A lone tryptophan, carried on a β-strand, is the most distinctive residue at this site on the HicB-like antitoxin of toxin-antitoxin system domain-containing protein from the unclassified Parcubacteria group. The binder was an antibody Fv. All structures here were modeled, so every effect on binding is a prediction and not a measurement.

Target, possibly one domain of the full protein: MTRNIKVNKKIKMEVETLYGTFQVILEPEPDMGGYMVTVPKRPDVISWGKTQAHARRMAKEAIECSVEGEMLITFEKEGIVTIKKQRLSLA

Starting Fv: VH: EVKLEESGGGLVQPGGSMKLSCAASGFTFSDAFMNWVRQSPEKGLEWVAEIRNKAKNYAIYYAESVKERFTILRDDSKSSVYLQMNSLRAEDTGIYYCSRRLVFLRGLLTHPLDVWGAGTTVTVSS VL: DIQMTQSPTSLSASVGETVTITCRTSENLTYFLTWYQQKQGKSPQVLVYNTLILADGVPSRFSGSGSGTQYSLKINSLQPEDFGTYYCQHYKDKQYTFGGGTKLEIK

The predicted pose of the binder on its target:
Amino acid sequence: MTRNIKVNKKIKMEVETLYGTFQVILEPEPDMGGYMVTVPKRPDVISWGKTQAHARRMAKEAIECSVEGEMLITFEKEGIVTIKKQRLSLA
Amino acid sequence: EVKLEESGGGLVQPGGSMKLSCAASGFTFSDAFMNWVRQSPEKGLEWVAEIRNKAKNYAIYYAESVKERFTILRDDSKSSVYLQMNSLRAEDTGIYYCSRRLVFLRGLLTHPLDVWGAGTTVTVSS
Amino acid sequence: DIQMTQSPTSLSASVGETVTITCRTSENLTYFLTWYQQKQGKSPQVLVYNTLILADGVPSRFSGSGSGTQYSLKINSLQPEDFGTYYCQHYKDKQYTFGGGTKLEIK
Repeated sequence: MTRNIKVNKKIKMEVETLYGTFQVILEPEPDMGGYMVTVPKRPDVISWGKTQAHARRMAKEAIECSVEGEMLITFEKEGIVTIKKQRLSLA
Repeated sequence: EVKLEESGGGLVQPGGSMKLSCAASGFTFSDAFMNWVRQSPEKGLEWVAEIRNKAKNYAIYYAESVKERFTILRDDSKSSVYLQMNSLRAEDTGIYYCSRRLVFLRGLLTHPLDVWGAGTTVTVSS
Repeated sequence: DIQMTQSPTSLSASVGETVTITCRTSENLTYFLTWYQQKQGKSPQVLVYNTLILADGVPSRFSGSGSGTQYSLKINSLQPEDFGTYYCQHYKDKQYTFGGGTKLEIK
């Protein structure tokens, strides 16, 4: 009889944002420590936090940034705005 | 204005040594992860090395092709990163770019090399 | 090590056309795929990061897509300033890997 029980270290939670509630998944991050955060419905949104609470806050900001970026692109295509270059900042 | 400027390239014989320098301005250098990337007509872009910041204990990573021959160094007081290259080979010939890794953008974890210098040319030739 | 195969190696297209550049990998990647544009005599510039996200100032005619082992950069309504060489790049396990590049020539 073979028994193999894999311990799933993924932590599922919901993150409330200005643009709705999103399921997120936290996993230990071996490179930087803390937790890597992924968003199943937005696979391009990847975040990180030192603690679970920090990861939740970073994920909220990351999701909102992604949604706002999509909105701005849509507005530009419709002629409502002209997108100007923004300076990127280091964390 | 965010800016990176490489120097120290030139002609060197196989087996020789060379040190490249990169001076940074326009951002908080001590917080950045810094990289070297090289480019040749035959191989295109090739990552060489990364050095992280103090918060990550100045961790260093190398491409396998340069491991144990190249040393990446940083001096935060001079806003500079360096590449000491030893035991040079013909395949090390190329343009060497200094670059900055963007780690976070508004909560997003990212890995692009978002700022590049103009590069310095290294030629390893008999 | 992850192998990155970029296709086509070169491409010639007219202004106004739509083109697609593909990057294939030997392993499933996560989301840390970046597209760079390099114009003749210049250093690379980020176009798309995390597979889908346009960098600041990049026109919306550029878009990224993909998952798993296949990723694409699409350029709608090609403009004269879009010619140059395009590279994909992946980050995994403290290593950066570039594709071989795609030279885009505009007629």

Heavy- and light-chain residues are prefixed H: and L:, and target residues have no prefix. Numbering is sequential along each chain.

The first trial, H:L108T in CDR-H3, was predicted to leave binding about the same. Neither the starting design nor this smaller, more polar variant settled into a reliable pose, so there were no contacts to compare. The starting design remained the best design so far.

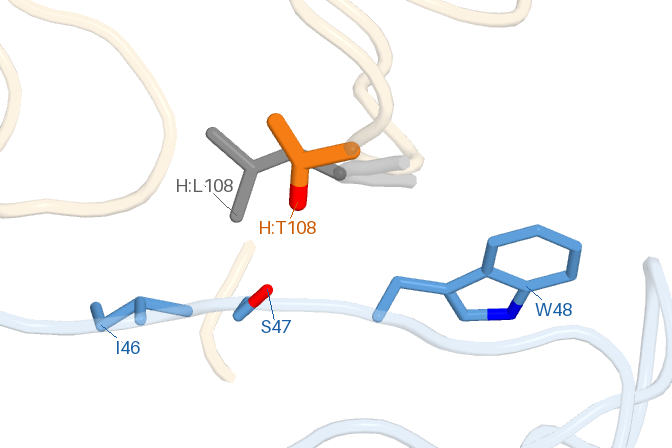
H:L108T near I46, S47 and W48, with the old binder laid onto the new pose, the old side chain gray, the new one orange and the target blue. The close-ups each come from a single predicted structure, whose polar contacts are dashed; the description keeps to bonds found in a majority of the models.

Together, H:K56F, H:F104L and L:L52N were predicted to boost binding greatly. A well-defined pose emerged, with H:F56 in CDR-H2 resting on M32 and W48, H:L104 in CDR-H3 against W48 and M58, and L:N52 in CDR-L2 just grazing D44. A phenyl ring plausibly suited that greasy patch better than a charged lysine, though this trial could not apportion credit. All three changes were carried forward.

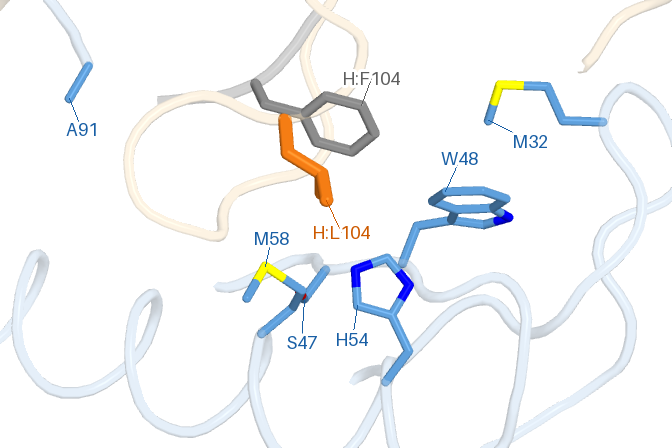
H:F104L beside M32, W48 and M58.

For H:L104I, H:G107N and L:Y31V combined, the prediction was sharply diminished binding. Beforehand, H:L104 lay against W48 and M58, the backbone of H:G107 hydrogen-bonded to S47, and L:Y31 leaned on I46. Afterward, the pose was uncertain. Branching at H:104, added bulk at H:107 or loss of the tyrosine ring could each have been responsible.

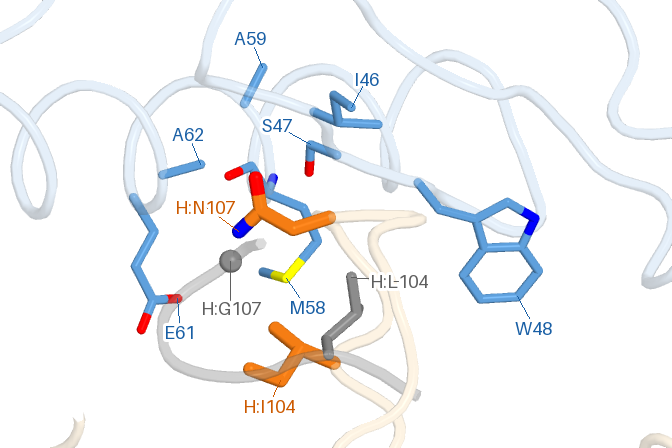
H:G107N and H:L104I laid onto the earlier pose, near S47, W48 and M58.

H:F56P was predicted to diminish binding severely. The phenylalanine had covered M32 and W48, and with proline no dependable pose remained. Proline has little reach and constrains the backbone, either of which might have cost CDR-H2 its hold.

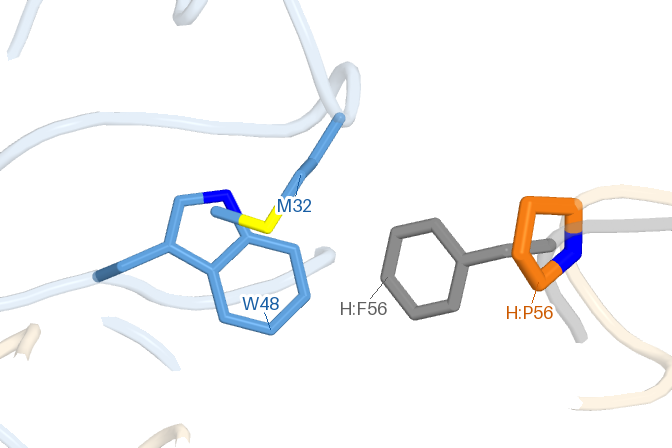
H:F56P laid onto the earlier pose, beside M32 and W48.

With H:G107M, predicted binding was greatly diminished. The glycine had brought its backbone within hydrogen-bonding distance of S47, whereas the variant could not be placed reliably. Such a close approach probably left no room for a long side chain.

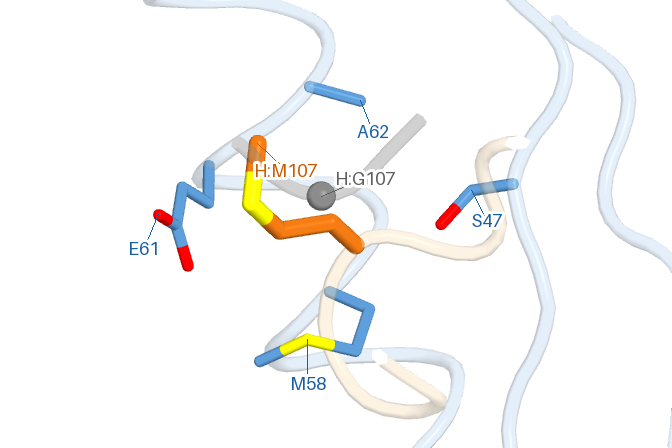
H:G107M laid onto the earlier pose, among S47, M58, E61 and A62.

The next trial joined H:R101K, H:L105I and H:R106G in CDR-H3 and was predicted to have little effect on binding. The pose shifted, H:101 lost its faint touch on M32, and H:105 came away from L90. Where H:R106 had rested on C65, the glycine made a backbone-to-backbone hydrogen bond with A62. These side chains seemed replaceable, although losses and gains may have canceled. The changes were not kept.

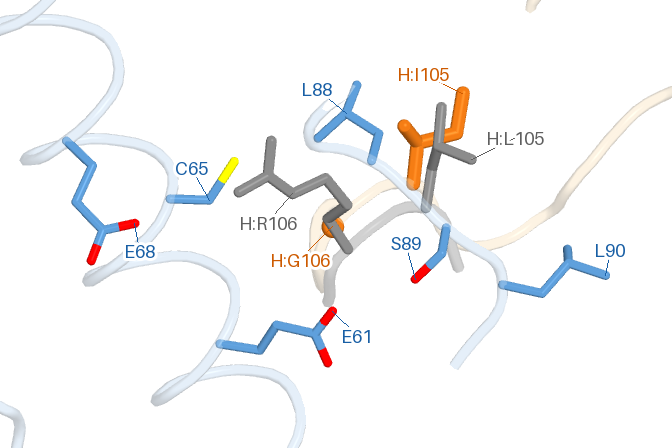
H:R106G and H:L105I near E61, C65, E68 and L90.

H:F56W was predicted to diminish binding. Tryptophan met M32 and W48 just as phenylalanine had, so the contacts did not explain the decline. The larger ring may simply have fitted less well.

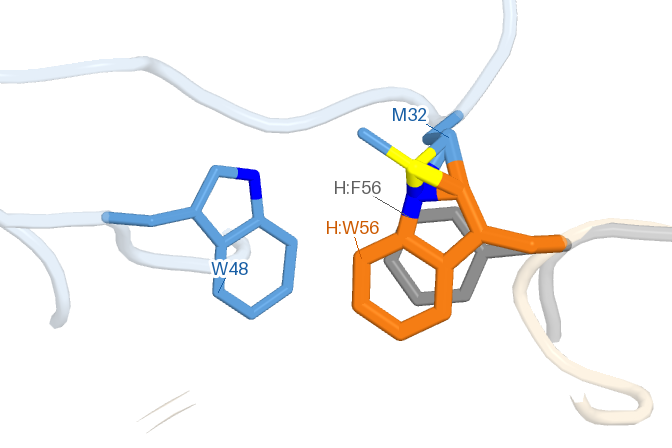
H:F56W against M32 and W48, with the old binder laid onto the new pose.

At the same position, H:F56H greatly diminished predicted binding. The packing on M32 and W48 gave way to an unreliable pose. Histidine is aromatic but smaller and more polar, suggesting that this patch needed a hydrophobic ring of about phenylalanine's size.

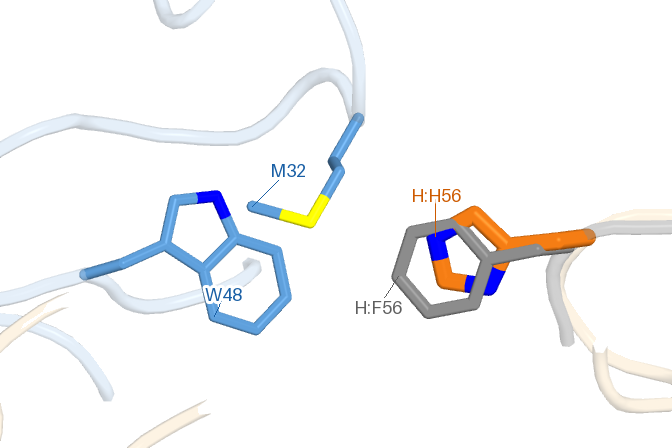
H:F56H laid onto the earlier pose, beside M32 and W48.

A trial of H:F56Y, H:G107F and L:Q95T was predicted to diminish binding heavily, and it yielded no trustworthy pose. H:F56 had lain on M32 and W48 and H:G107 had bonded to S47, while L:Q95 in CDR-L3 had no lasting target contact. Given the methionine result, bulk at H:107 was a likely contributor, so tyrosine at H:56 could not be judged separately.

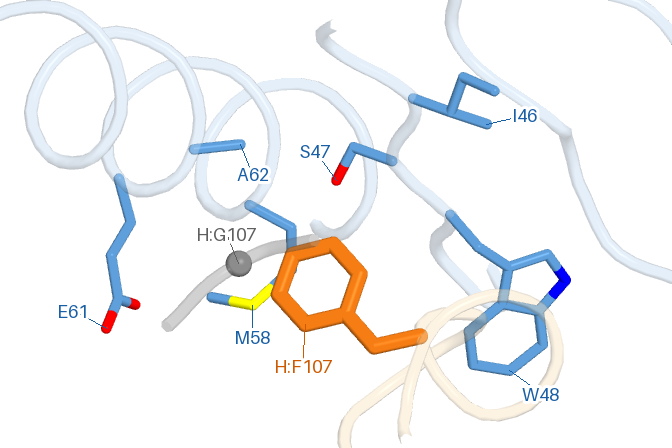
H:G107F laid onto the earlier pose, near S47, M58, E61 and A62.

The change H:G107A was predicted to diminish binding. Alanine kept the backbone hydrogen bond to S47 and added packing on M58, E61 and A62, but the pose moved. The new contacts may have reflected crowding, with even a methyl group pushing the loop out of place.

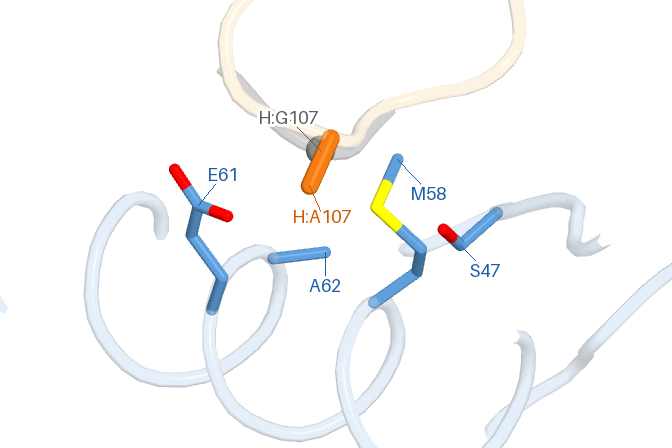
H:G107A among S47, M58, E61 and A62.

Diminished binding was the prediction for H:R52K in CDR-H2. Lysine preserved the salt bridge to D31, and H:F33 gained contact with M32, but L:K94 lost its own salt bridge to D31. Arginine's broad, flat guanidinium group may have held the aspartate where both chains could reach it.

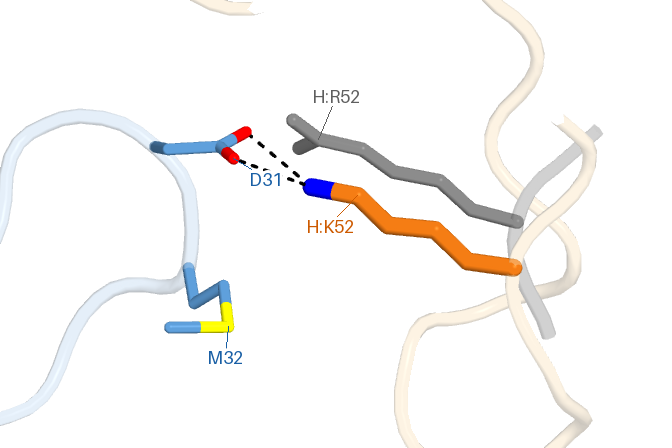
H:R52K beside D31 and M32.

H:R106D was predicted to diminish binding drastically. The arginine had rested on C65, and the aspartate variant had no settled pose. Since glycine had been tolerated here alongside other changes, the likelier problem was a negative charge near E61 and E68.

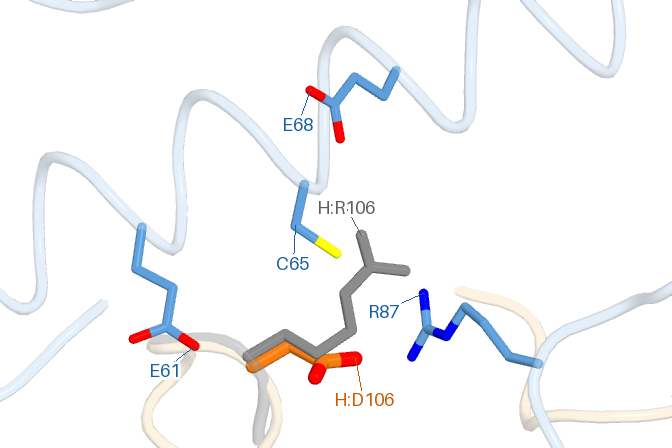
H:R106D laid onto the earlier pose, near E61, C65 and E68.

In CDR-L2, L:T51N was predicted to boost binding. Neither threonine nor asparagine held steady contact with the target, but L:Y31 traded its packing on I46 for a hydrogen bond to E29. The effect was presumably indirect, through the positioning of neighboring CDR-L1. This variant became the best design so far.

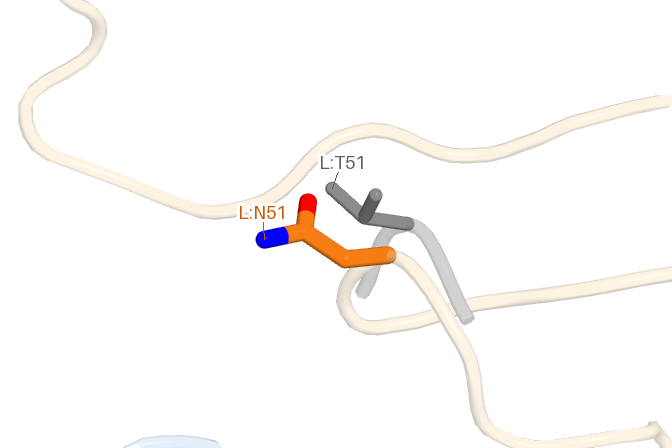
L:T51N, with no target residue close enough to be drawn.

Combining H:F33S, H:G107M and L:F32M greatly diminished predicted binding. H:F33 had touched M32, H:G107 had bonded to S47, and L:F32 had lain across D44 and I46, but the variant lacked a credible pose. H:G107M had already been as disruptive alone, so the cost of losing the two rings remained unknown.

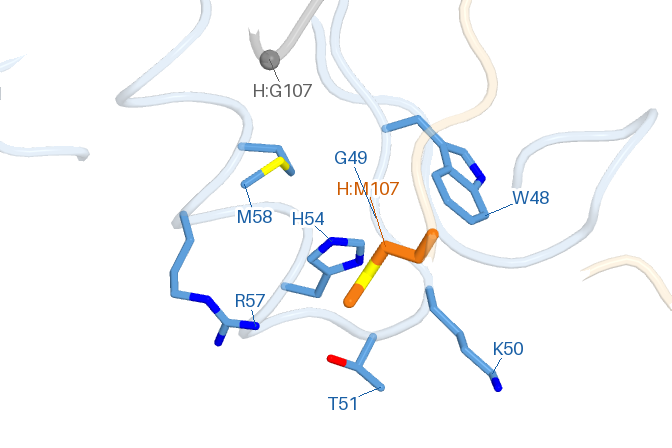
H:G107M laid onto the earlier pose, with W48, H54, R57 and M58 among the target residues drawn.

H:V103P, in CDR-H3, was predicted to diminish binding sharply. Valine had nestled against M32 and W48, and proline left the pose undefined. Proline is also largely nonpolar, so its rigid backbone and missing amide hydrogen may have done the damage by distorting the loop.

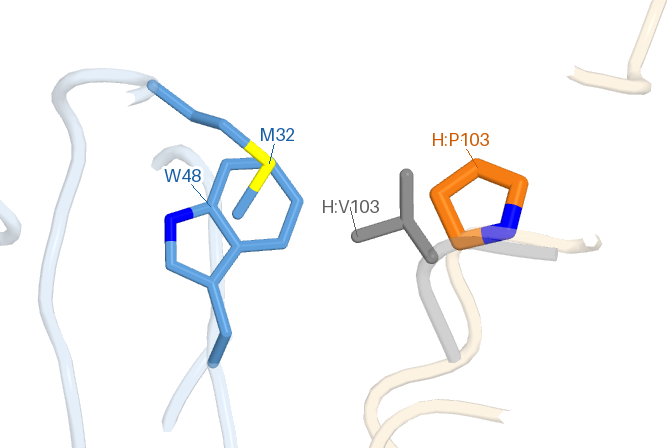
H:V103P laid onto the earlier pose, beside M32 and W48.

Tried alone, L:Q95T brought a prediction of greatly diminished binding. Neither side chain made persistent contact with the target, yet the pose shifted and L:Y31 gave up its hydrogen bond to E29, returning to I46. The glutamine may have supported the arrangement of the loops, but the contacts did not establish how.

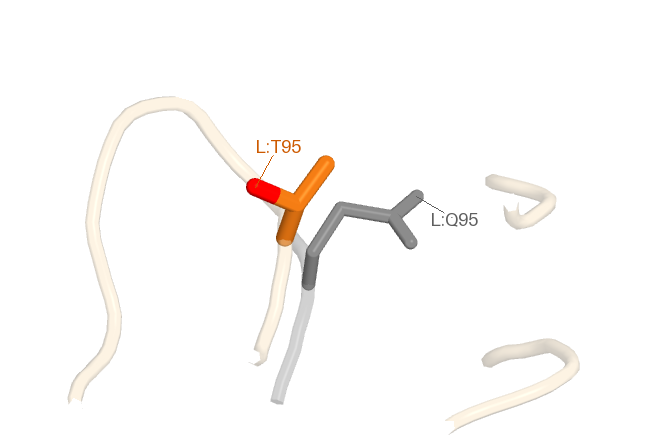
L:Q95T, with no target residue close enough to be drawn.

H:L104F, which restored the starting residue, was predicted to boost binding. Leucine had reached W48 and M58, and the broader ring took in M32 as well. H:R52 gained a hydrogen bond to the D31 backbone, H:R106 gained a backbone-to-backbone bond with A62, and H:L109 moved from M36 to M32. H:V103 lost its packing on W48, and L:K94 its packing on D31. The ring apparently filled the methionine-lined patch better, suggesting that the early gain had come despite H:F104L. The change was kept.

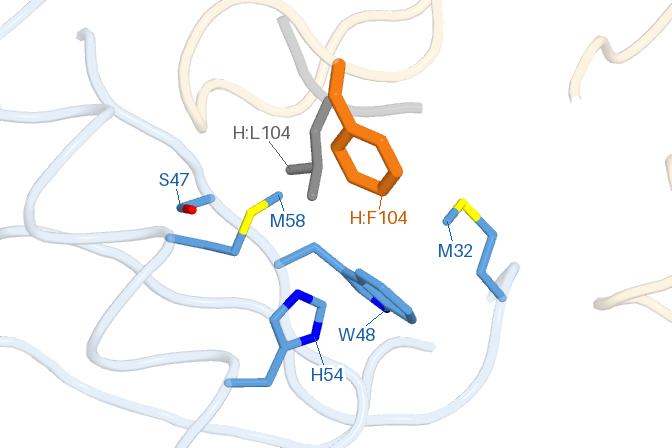
H:L104F against M32, W48 and M58.

That last variant was the best design overall. It differed from the start by H:K56F, L:T51N and L:L52N, had a confidently modeled interface, and was predicted to bind far better.

Final Fv: VH: EVKLEESGGGLVQPGGSMKLSCAASGFTFSDAFMNWVRQSPEKGLEWVAEIRNKAFNYAIYYAESVKERFTILRDDSKSSVYLQMNSLRAEDTGIYYCSRRLVFLRGLLTHPLDVWGAGTTVTVSS VL: DIQMTQSPTSLSASVGETVTITCRTSENLTYFLTWYQQKQGKSPQVLVYNNNILADGVPSRFSGSGSGTQYSLKINSLQPEDFGTYYCQHYKDKQYTFGGGTKLEIK

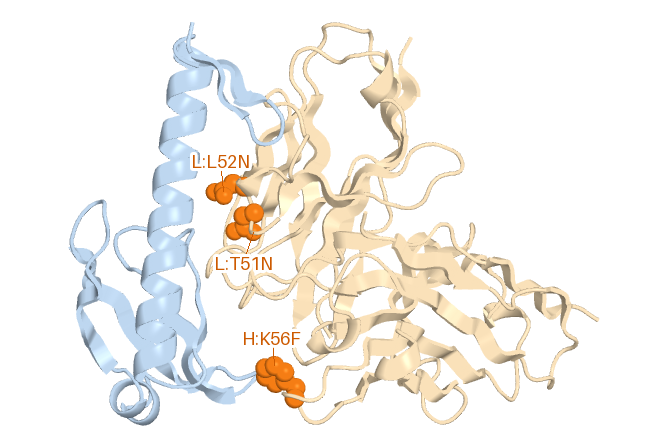
The final complex, with the target pale blue, the binder pale orange and the side chains that differ from the start as orange spheres.

Taken together, the predictions favored hydrophobic cover for M32, W48 and M58, provided by phenylalanines at H:56 and H:104 with help from H:V103 and H:L109. They also favored a close backbone approach to the target, with glycine at H:107 bonding to S47 and H:L109 bonding to the I46 backbone. H:L108 covered V45 and A62, and L:F32 covered D44 and I46.

The acidic residues around this core were met by positive charges and hydrogen-bond donors. D31 paired with H:R52, L:K94 and L:Y91, E29 with L:Y31, and E68 with H:R106, although that last arginine appeared replaceable. Away from direct contact, asparagine was preferred at L:51 and glutamine at L:95.

The predictions argued against any side chain at H:107, proline at H:56 or H:103, histidine or tryptophan at H:56, lysine at H:52, an acid at H:106 and threonine at L:95.